# Side-chain changes in a minibinder designed against maleylacetoacetate isomerase

The target was an animal maleylacetoacetate isomerase: MSKPILYSYFRSSCSWRVRTALALKGIDYETHAVNLLKDANLQSEYKELNPMGQVPALVIDGHTLADSLTIMEYLDETRPEPPLFPRNDPFKKALVRQVCQCIAGGIQPLQNLAVLRYLGEDRKAEWGHHFINKGFQNLEKILEGTAGKYCVGDEVTMADLCLVPQVFNANRFKVDMSPFPTISRINETLSHLEAFKASHPTKQPDCPEDLRK

The starting binder was a helical design of 94 residues: SEADRRIANAPFSEAGEIKKLALDRLKEKFGGKLSPEDFEKLENYILVYYEDFITGSLNKKDFREKKPEFRKILPRLFAKGERLRRRYEAERGR

The predicted pose of the binder on its target:
């Protein structure tokens, strides 16, 4: 059985979600770096593998999967332990999906490199800052109703895997986190877990050496 | 050099051009003088560093506050490039 191959860019929020899922489930994998800042994702060879032209993509079980949420759900269904979804609570499962979509559908896509390039270098900082800040205002209120130790209750779920990379991006865009104590607390708690440390962008083979500190 | 000075002193209105100038300077200084792998490593550092620099520069104040740190990075990177170039030449007998 061949080792799974993750097509990943170390600074990609969506790639980070999948790296964390693989780490939590103890799945050994090979990293194939896709340098988004050099447009490796737009090359015909990559587009043939993944028509979306985005990272991550995961080659596993004889399949090629794209979209980080899709990949995480596949991993959770095929390698069920530890679970990333509550299995016997439809409402709590819906809450996990709602938090995931708040981030993955409503916040992160506005910072995709394609969007930022369309805006231009002189506008992208303010754009990213604005939409992360606005999205976190909504997310903070949602989490006030769902959070326990983590985003939804007391177990790590897919929602947490979406949150940590988004907070990292918030800091990159200089979002003031002081209005978001629930987001900040959960992120801090998650940052100490081994899976989130191991999946961190600065631990990845394509992270420039001088940035790994 | 004049390019290094432009990079070091660029006003906020030219923030988006700093990355291109740094990459052009890297290519001028080390193009064809390093292994493709080593050149790519230096190139990737510039790409990531300046992406973060621009992303974190909301206004003139942010940009100005980062300039002192910014001015140290390129000379440090070029010093690394010189060490890599000497190693590359030694390996090839040049």
């Amino acid at each position: 059985m061949s080792k799974p191959i993750l097509y990943s860019y170390f600074r990609s929020s969506c790639s980070w979600r999948v790296r964390t899922a693989l780490a939590l489930k103890g799945i050994d994998y090979e990293t194939h770096a896709v340098n988004l800042l050099k447009d490796a994702n737009l090359q015909s060879e990559y587009k043939e593998l993944n028509p979306m032209g985005q990272v991550p993509a995961l080659v596993i079980d004889g399949h090629t999967l794209a979209d980080s949420l899709t990949i995480m759900e596949y991993l959770d269904e095929t390698r069920p332990e530890p679970p990333l979804f509550p299995r016997n609570d439809p409402f709590k499962k819906a809450l996990v999906r709602q938090v995931c979509q708040c981030i993955a559908g409503g916040i992160q896509p506005l910072q995709n490199l394609a969007v930022l390039r369309y805006l231009g270098e002189d506008r992208k900082a303010e754009w990213g800052h604005h939409f992360i800040n606005k999205g976190f205002q909504n997310l903070e209120k949602i989490l006030e109703g769902t959070a326990g130790k983590y985003c939804v209750g007391d177990e790590v779920t897919m929602a947490d895997l979406c949150l940590v990379p988004q907070v990292f991006n918030a800091n990159r865009f200089k979002v003031d986190m002081s209005p978001f104590p629930t987001i900040s607390r959960i992120n801090e708690t998650l940052s100490h877990l081994e899976a989130f440390k191991a999946s961190h962008p600065t631990k990845q083979p394509d992270c420039p050496e001088d940035l790994r500190k | 050099s004049e390019a290094d000075r432009r990079i070091a002193n660029a006003p906020f209105s030219e923030a988006g051009e700093i990355k291109k100038l740094a990459l052009d300077r890297l290519k001028e200084k080390f193009g064809g003088k390093l292994s493709p792998e080593d050149f790519e490593k230096l190139e990737n550092y510039i790409l990531v560093y300046y992406e973060d620099f621009i992303t974190g520069s909301l206004n003139k104040k942010d940009f100005r506050e980062k300039k002192p740190e910014f001015r140290k990075i390129l000379p440090r990177l070029f010093a690394k490039g010189e060490r890599l170039r000497r190693r590359y030449e030694a390996e090839r007998g040049r």

The site on the target combined hydrophobic side chains, including Phe10, Leu37, Pro208 and Leu211, with many charged ones. Arg11, Lys38, Lys124, Arg172 and Lys174 supplied positive charge, and Glu121 and Asp210 negative charge. The binder met this surface mainly through its third helix.

All structures and binding effects described here were computed, and none was measured in a laboratory. Each mutant was made from the best design so far, called the parent sequence, and compared with it.

## K19G/V48T/S57R/L58F

Binder Lys19, in helix 2, formed a salt bridge with target Glu121, and Val48, in helix 3, rested against target Phe10, Pro208 and Leu211. In the following loop, Ser57 grazed target Ala125, while Leu58 lay against Ala125 and His129.

The mutant ranked far lower and was dropped. It could not be placed reliably on the target. Losing a salt bridge and putting a hydroxyl in a hydrophobic patch may both have contributed.

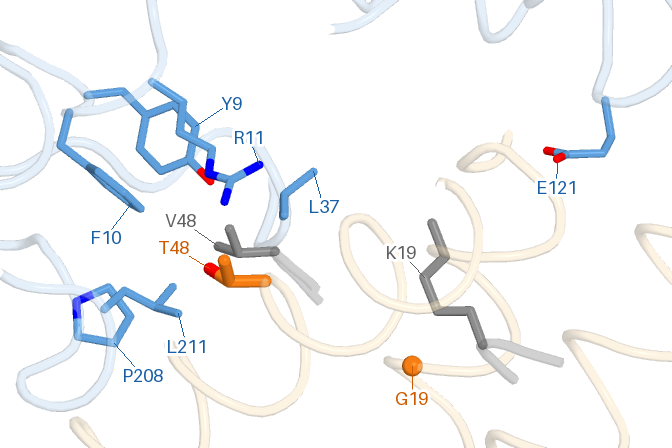
V48T and K19G with target residues including Phe10, Glu121 and Leu211; old side chains are gray, new ones orange and target residues blue. The close-ups each come from a single predicted structure, whose polar contacts are dashed; the text goes by what most predictions agree on, which may be fewer bonds.

## G16D/Y45V/V48M/I54Y

Binder Gly16, in helix 2, brushed target Glu121. Along helix 3, Tyr45 contacted target Asp210 and Leu211, Val48 occupied the hydrophobic patch, and Ile54 touched target Glu121 and Lys124.

The result was a large predicted loss, so the parent sequence stayed. No dependable binding arrangement emerged. Aspartate may have repelled target Glu121, and the resized helix 3 side chains may have fitted poorly.

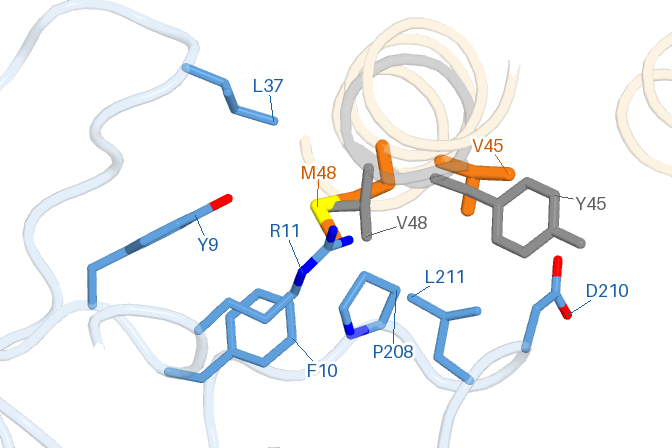
V48M and Y45V with target residues including Phe10, Pro208, Asp210 and Leu211.

## I54Y/G56Y

Near the end of binder helix 3, Ile54 leaned on target Glu121 and Lys124, while Gly56 scarcely reached target Arg172 and Lys174.

This pair came out behind in the prediction and was not kept. Its position on the target was uncertain, though two bulky rings plausibly needed more room than the site offered.

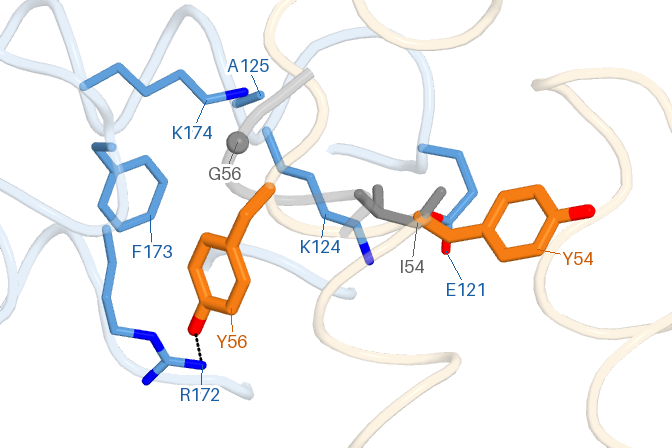
G56Y and I54Y with target residues including Glu121, Lys124, Arg172 and Lys174.

## V48R/D52Y

Binder Val48 sat in the hydrophobic patch, and Asp52, one helical turn along, made salt bridges with target Arg11 and Arg172.

The mutant was expected to be a much weaker binder and was discarded. Without a trustworthy model of the complex, only chemistry suggested why: arginine brought charge to a nonpolar spot, while tyrosine removed the charge that complemented the target's arginines.

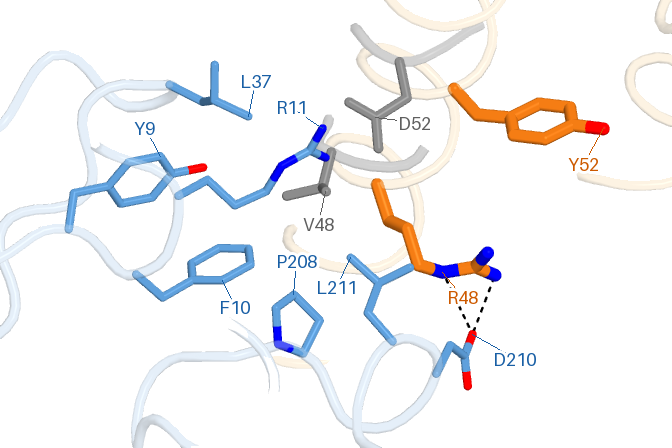
V48R and D52Y with target residues including Phe10, Arg11 and Leu211.

## N44E/S57A

In binder helix 3, Asn44 hydrogen-bonded to target Asn35. The loop residue Ser57 had only a glancing contact with target Ala125.

A large predicted loss left the parent sequence in place, and the mutant had no well-defined position on the target. An asparagine side chain both donates and accepts hydrogen bonds, whereas charged glutamate only accepts them. That difference may have mattered, although S57A could not be excluded.

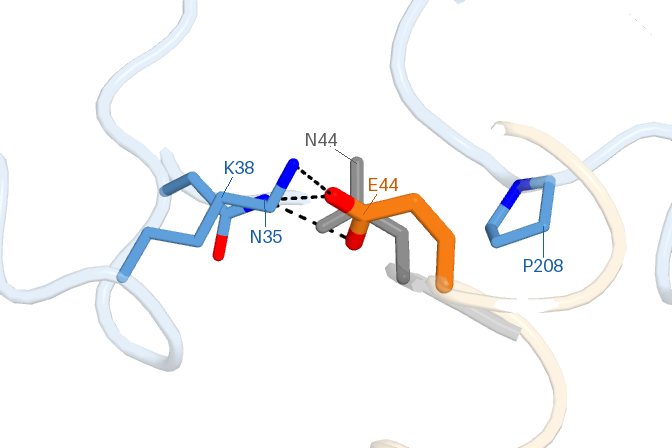
N44E with target Asn35, Lys38 and Pro208.

## Y45R/T55S

Both changes lay in binder helix 3, where Tyr45 touched target Asp210 and Leu211, and Thr55 touched target Arg172 and Phe173.

The mutant ranked higher and became the parent sequence. Arg45 kept the tyrosine's contacts, reached target Pro208 and formed a salt bridge with Asp210, while binder Lys80 lost its own bridge to that residue. Ser55 stayed against target Phe173 and hydrogen-bonded to Arg172. Binder Tyr50 also gained packing and a hydrogen bond with target Glu121. Arginine probably suited its position because its long stem can pack while its tip pairs with an acid, but neither change was tested alone.

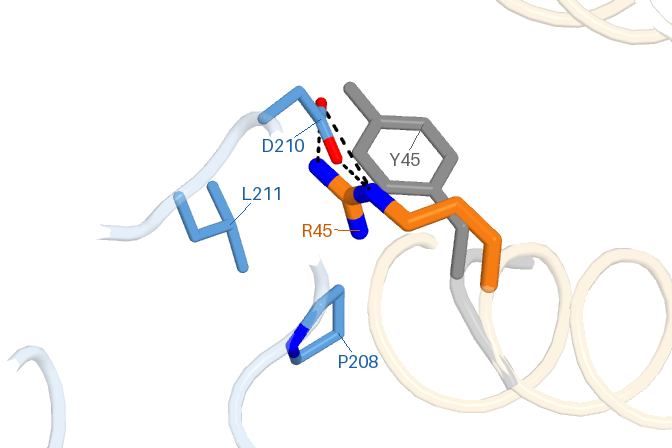
Y45R with target Pro208, Asp210 and Leu211.

## E37K/G56S

Binder Glu37, early in helix 3, had no consistent contact with the target. At the other end, Gly56 only skimmed target Arg172 and Lys174.

This was a predicted gain, and both changes were carried forward. Ser56 now rested against target Lys174, while Lys37 found no steady partner. A small side chain at position 56 may have filled a gap too tight for tyrosine, though an indirect effect of the charge reversal remained possible.

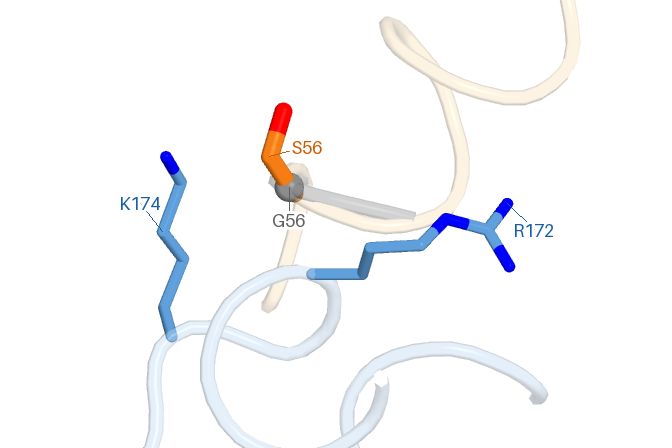
G56S with target Arg172 and Lys174.

## A3V/E14Q

Neither binder Ala3, in helix 1, nor Glu14, in the loop after it, touched the target steadily.

The mutant ranked lower and was set aside. The new residues made no steady contacts either, but others shifted. Binder Ser55 left target Phe173 and hydrogen-bonded to Glu121 and Lys124, and binder Ile54 lost its packing against Lys124. The contacts did not explain how these distant changes acted.

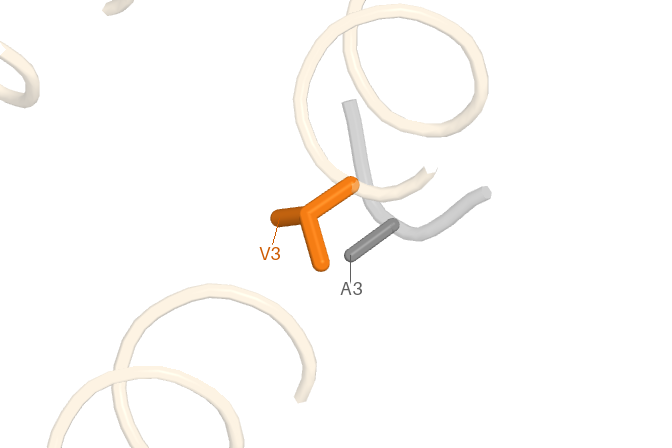
A3V, with no target residue close enough to be drawn.

## F12L/L47K/D52A/L58P

In the binder's loops, Phe12 contacted target Asp122, and Leu58 contacted target Ala125 and His129. In helix 3, Leu47 lay against target Leu37 and Lys38, and Asp52 paired with target Arg11.

The combination came out far behind in the prediction and was dropped. No reliable complex was obtained. Plausible causes included a lysine facing target Lys38, the missing salt bridge, and a proline constraining the loop.

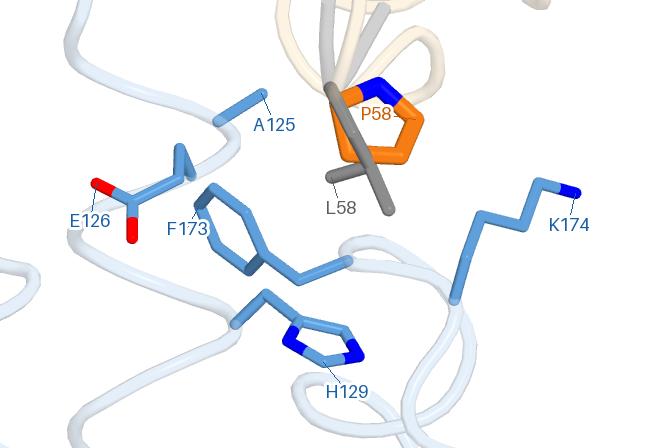
L58P, laid onto the earlier design's pose, with target residues including Ala125, His129 and Lys174.

## F12D/V48E/Y50R/I54V

Binder Phe12 touched target Asp122, and Val48 by now made only light contact around target Phe10. Binder Tyr50 hydrogen-bonded to target Glu121, and Ile54 lay against Glu121 and Lys124.

Expected to be a far weaker binder, this mutant was not retained. Its placement was too uncertain for contacts to be read. An acid beside target Asp122 and another in the hydrophobic patch were likely liabilities.

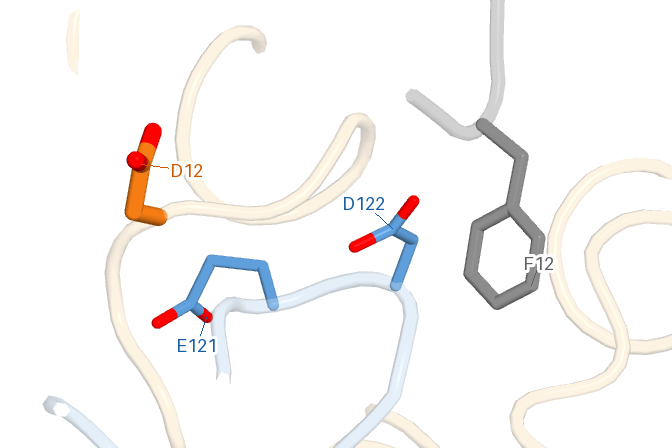
F12D, laid onto the earlier design's pose, with target Glu121 and Asp122.

## Y50D/I54V

Binder Tyr50 and Ile54, a turn apart on helix 3, both packed against target Glu121. The tyrosine also hydrogen-bonded to it, and the isoleucine reached target Lys124.

The predicted loss was large, and the parent sequence stood. Asp50 put negative charge near target Glu121, and the shorter Val54 made no lasting contact. Elsewhere, binder Tyr49 lost a hydrogen bond to target Asp210, while binder Glu51 gained a salt bridge to Arg172. Repulsion and lost packing probably outweighed that new pairing.

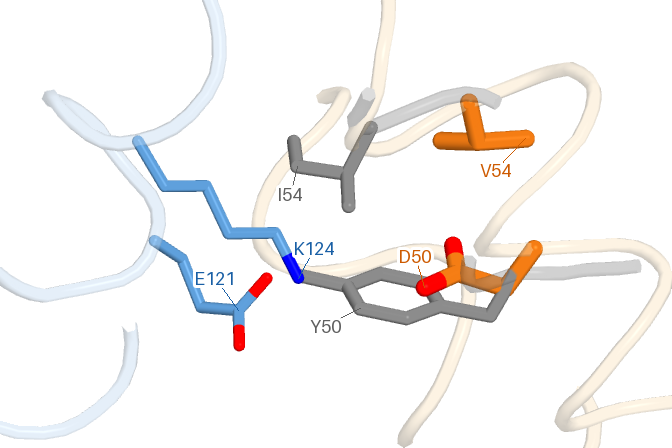
I54V and Y50D with target Glu121 and Lys124.

## E14Q/Y49R/P75R/F78L

Binder Tyr49, in helix 3, hydrogen-bonded to target Asp210. Binder Glu14 had no steady target contact, nor did Pro75 and Phe78 in helix 4.

The mutant came out ahead in the prediction, and all four changes entered the parent sequence. Arg49 formed a salt bridge with target Asp210, while the other three stayed off the interface. Adding charge attraction there was the simplest explanation, although removing a proline might also have steadied helix 4. E14Q had appeared in a lower-ranked mutant too, so its own value was unclear.

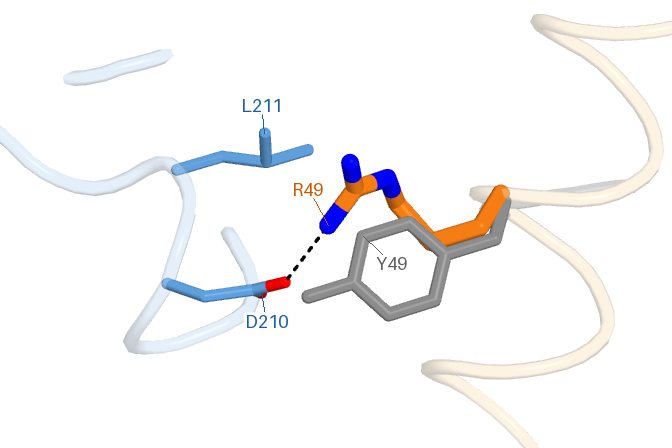
Y49R with target Asp210 and Leu211.

## G16N/L58M

Binder Gly16 lay just within reach of target Glu121, and the loop residue Leu58 nestled against target Ala125, His129 and Lys174.

The pair ranked lower and was not adopted. Asn16 packed against target Glu121, and Met58 kept Ala125 and His129 but traded Lys174 for Glu126. Branched leucine may have fitted better than flexible methionine, but the contacts offered no clear cause.

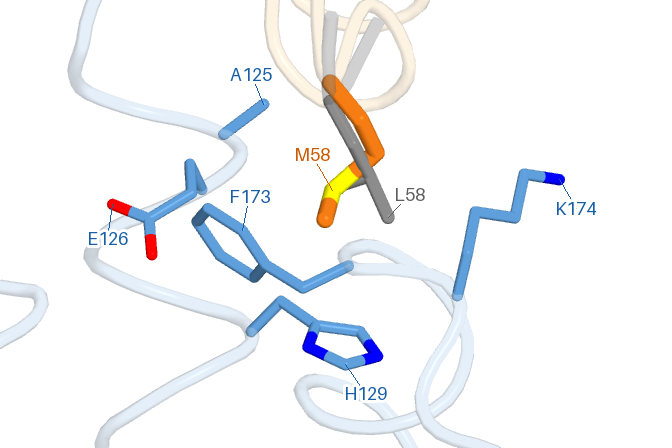
L58M with target residues including Ala125, Glu126, His129 and Lys174.

## L47E/S56D

On binder helix 3, Leu47 contacted target Leu37 and Lys38, and Ser56 contacted target Lys174.

The outcome was a predicted loss, so neither change was kept. Glu47 still touched target Leu37 and gained a salt bridge with Lys38. Asp56 made a backbone hydrogen bond with target Lys174, and binder Ile54 lost contact with Glu121. Charged groups give up favorable contacts with water on entering an interface, and the new bonds may not have repaid that cost and the lost packing.

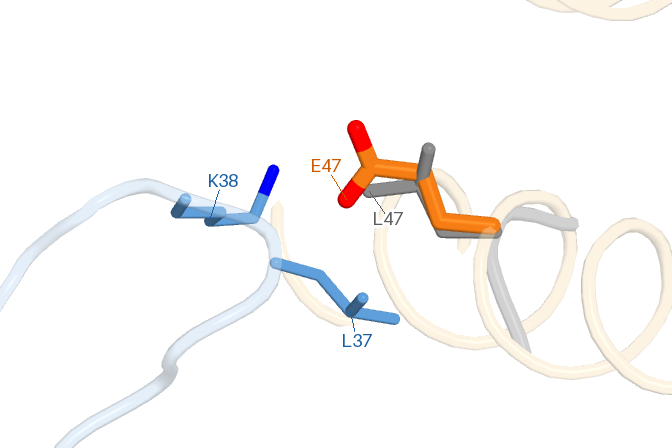
L47E with target Leu37 and Lys38.

## E51R/R76H

Binder Glu51, in helix 3, touched target Leu37 and formed a salt bridge with Lys124, while lying near the like-charged Glu121. Binder Arg76, in helix 4, had no steady target contact.

This mutant ranked far lower and was discarded. Arg51 retained the Leu37 contact but lost the salt bridge and approached target Arg172, and His76 stayed off the interface. The charge reversal probably dominated, exchanging one repulsion for another while sacrificing an attraction.

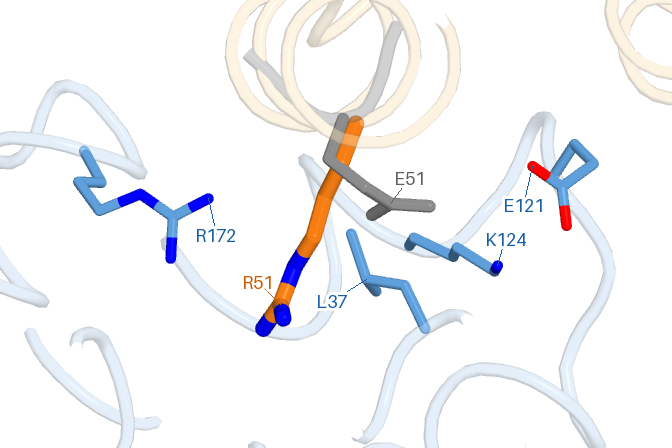
E51R with target Leu37, Glu121, Lys124 and Arg172.

## The final design

The best design carried E14Q/E37K/Y45R/Y49R/T55S/G56S/P75R/F78L. It ranked far higher than the starting binder, and its interface was predicted with confidence.

Final sequence: SEADRRIANAPFSQAGEIKKLALDRLKEKFGGKLSPKDFEKLENRILVRYEDFISSSLNKKDFREKKPEFRKILRRLLAKGERLRRRYEAERGR

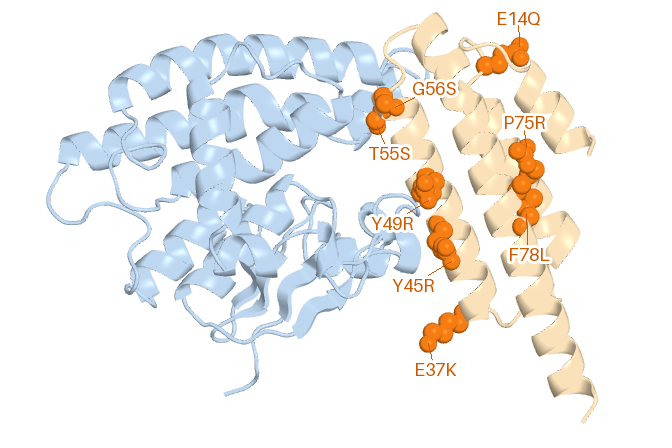
The whole final complex, with the target pale blue, the binder pale orange and the side chains that differ from the start as orange spheres.

## What this target wanted from a binder

The predictions favored an interface carried by binder helix 3, with charges matched locally. Arginines at binder positions 45 and 49 faced target Asp210, while acids at 43, 51 and 52 paired with target Lys38, Lys124 and Arg11, respectively. Binder Asn44 and Tyr50 supplied hydrogen bonds to target Asn35 and Glu121.

Among these polar contacts, the favored designs kept hydrophobic side chains: binder Leu47 against target Leu37, Val48 against Phe10 and Pro208, Ile54 against Glu121 and Lys124, and Leu58 against Ala125 and His129. Small serines at binder positions 55 and 56 sat beside target Phe173 and Lys174.

The predictions disfavored mutants that put charge at binder position 47, replaced Val48, Ile54 or Leu58, removed the acid at 51 or 52, or introduced one at 44 or 50. Because every mutant combined changes, each of these preferences remained an inference about the individual position.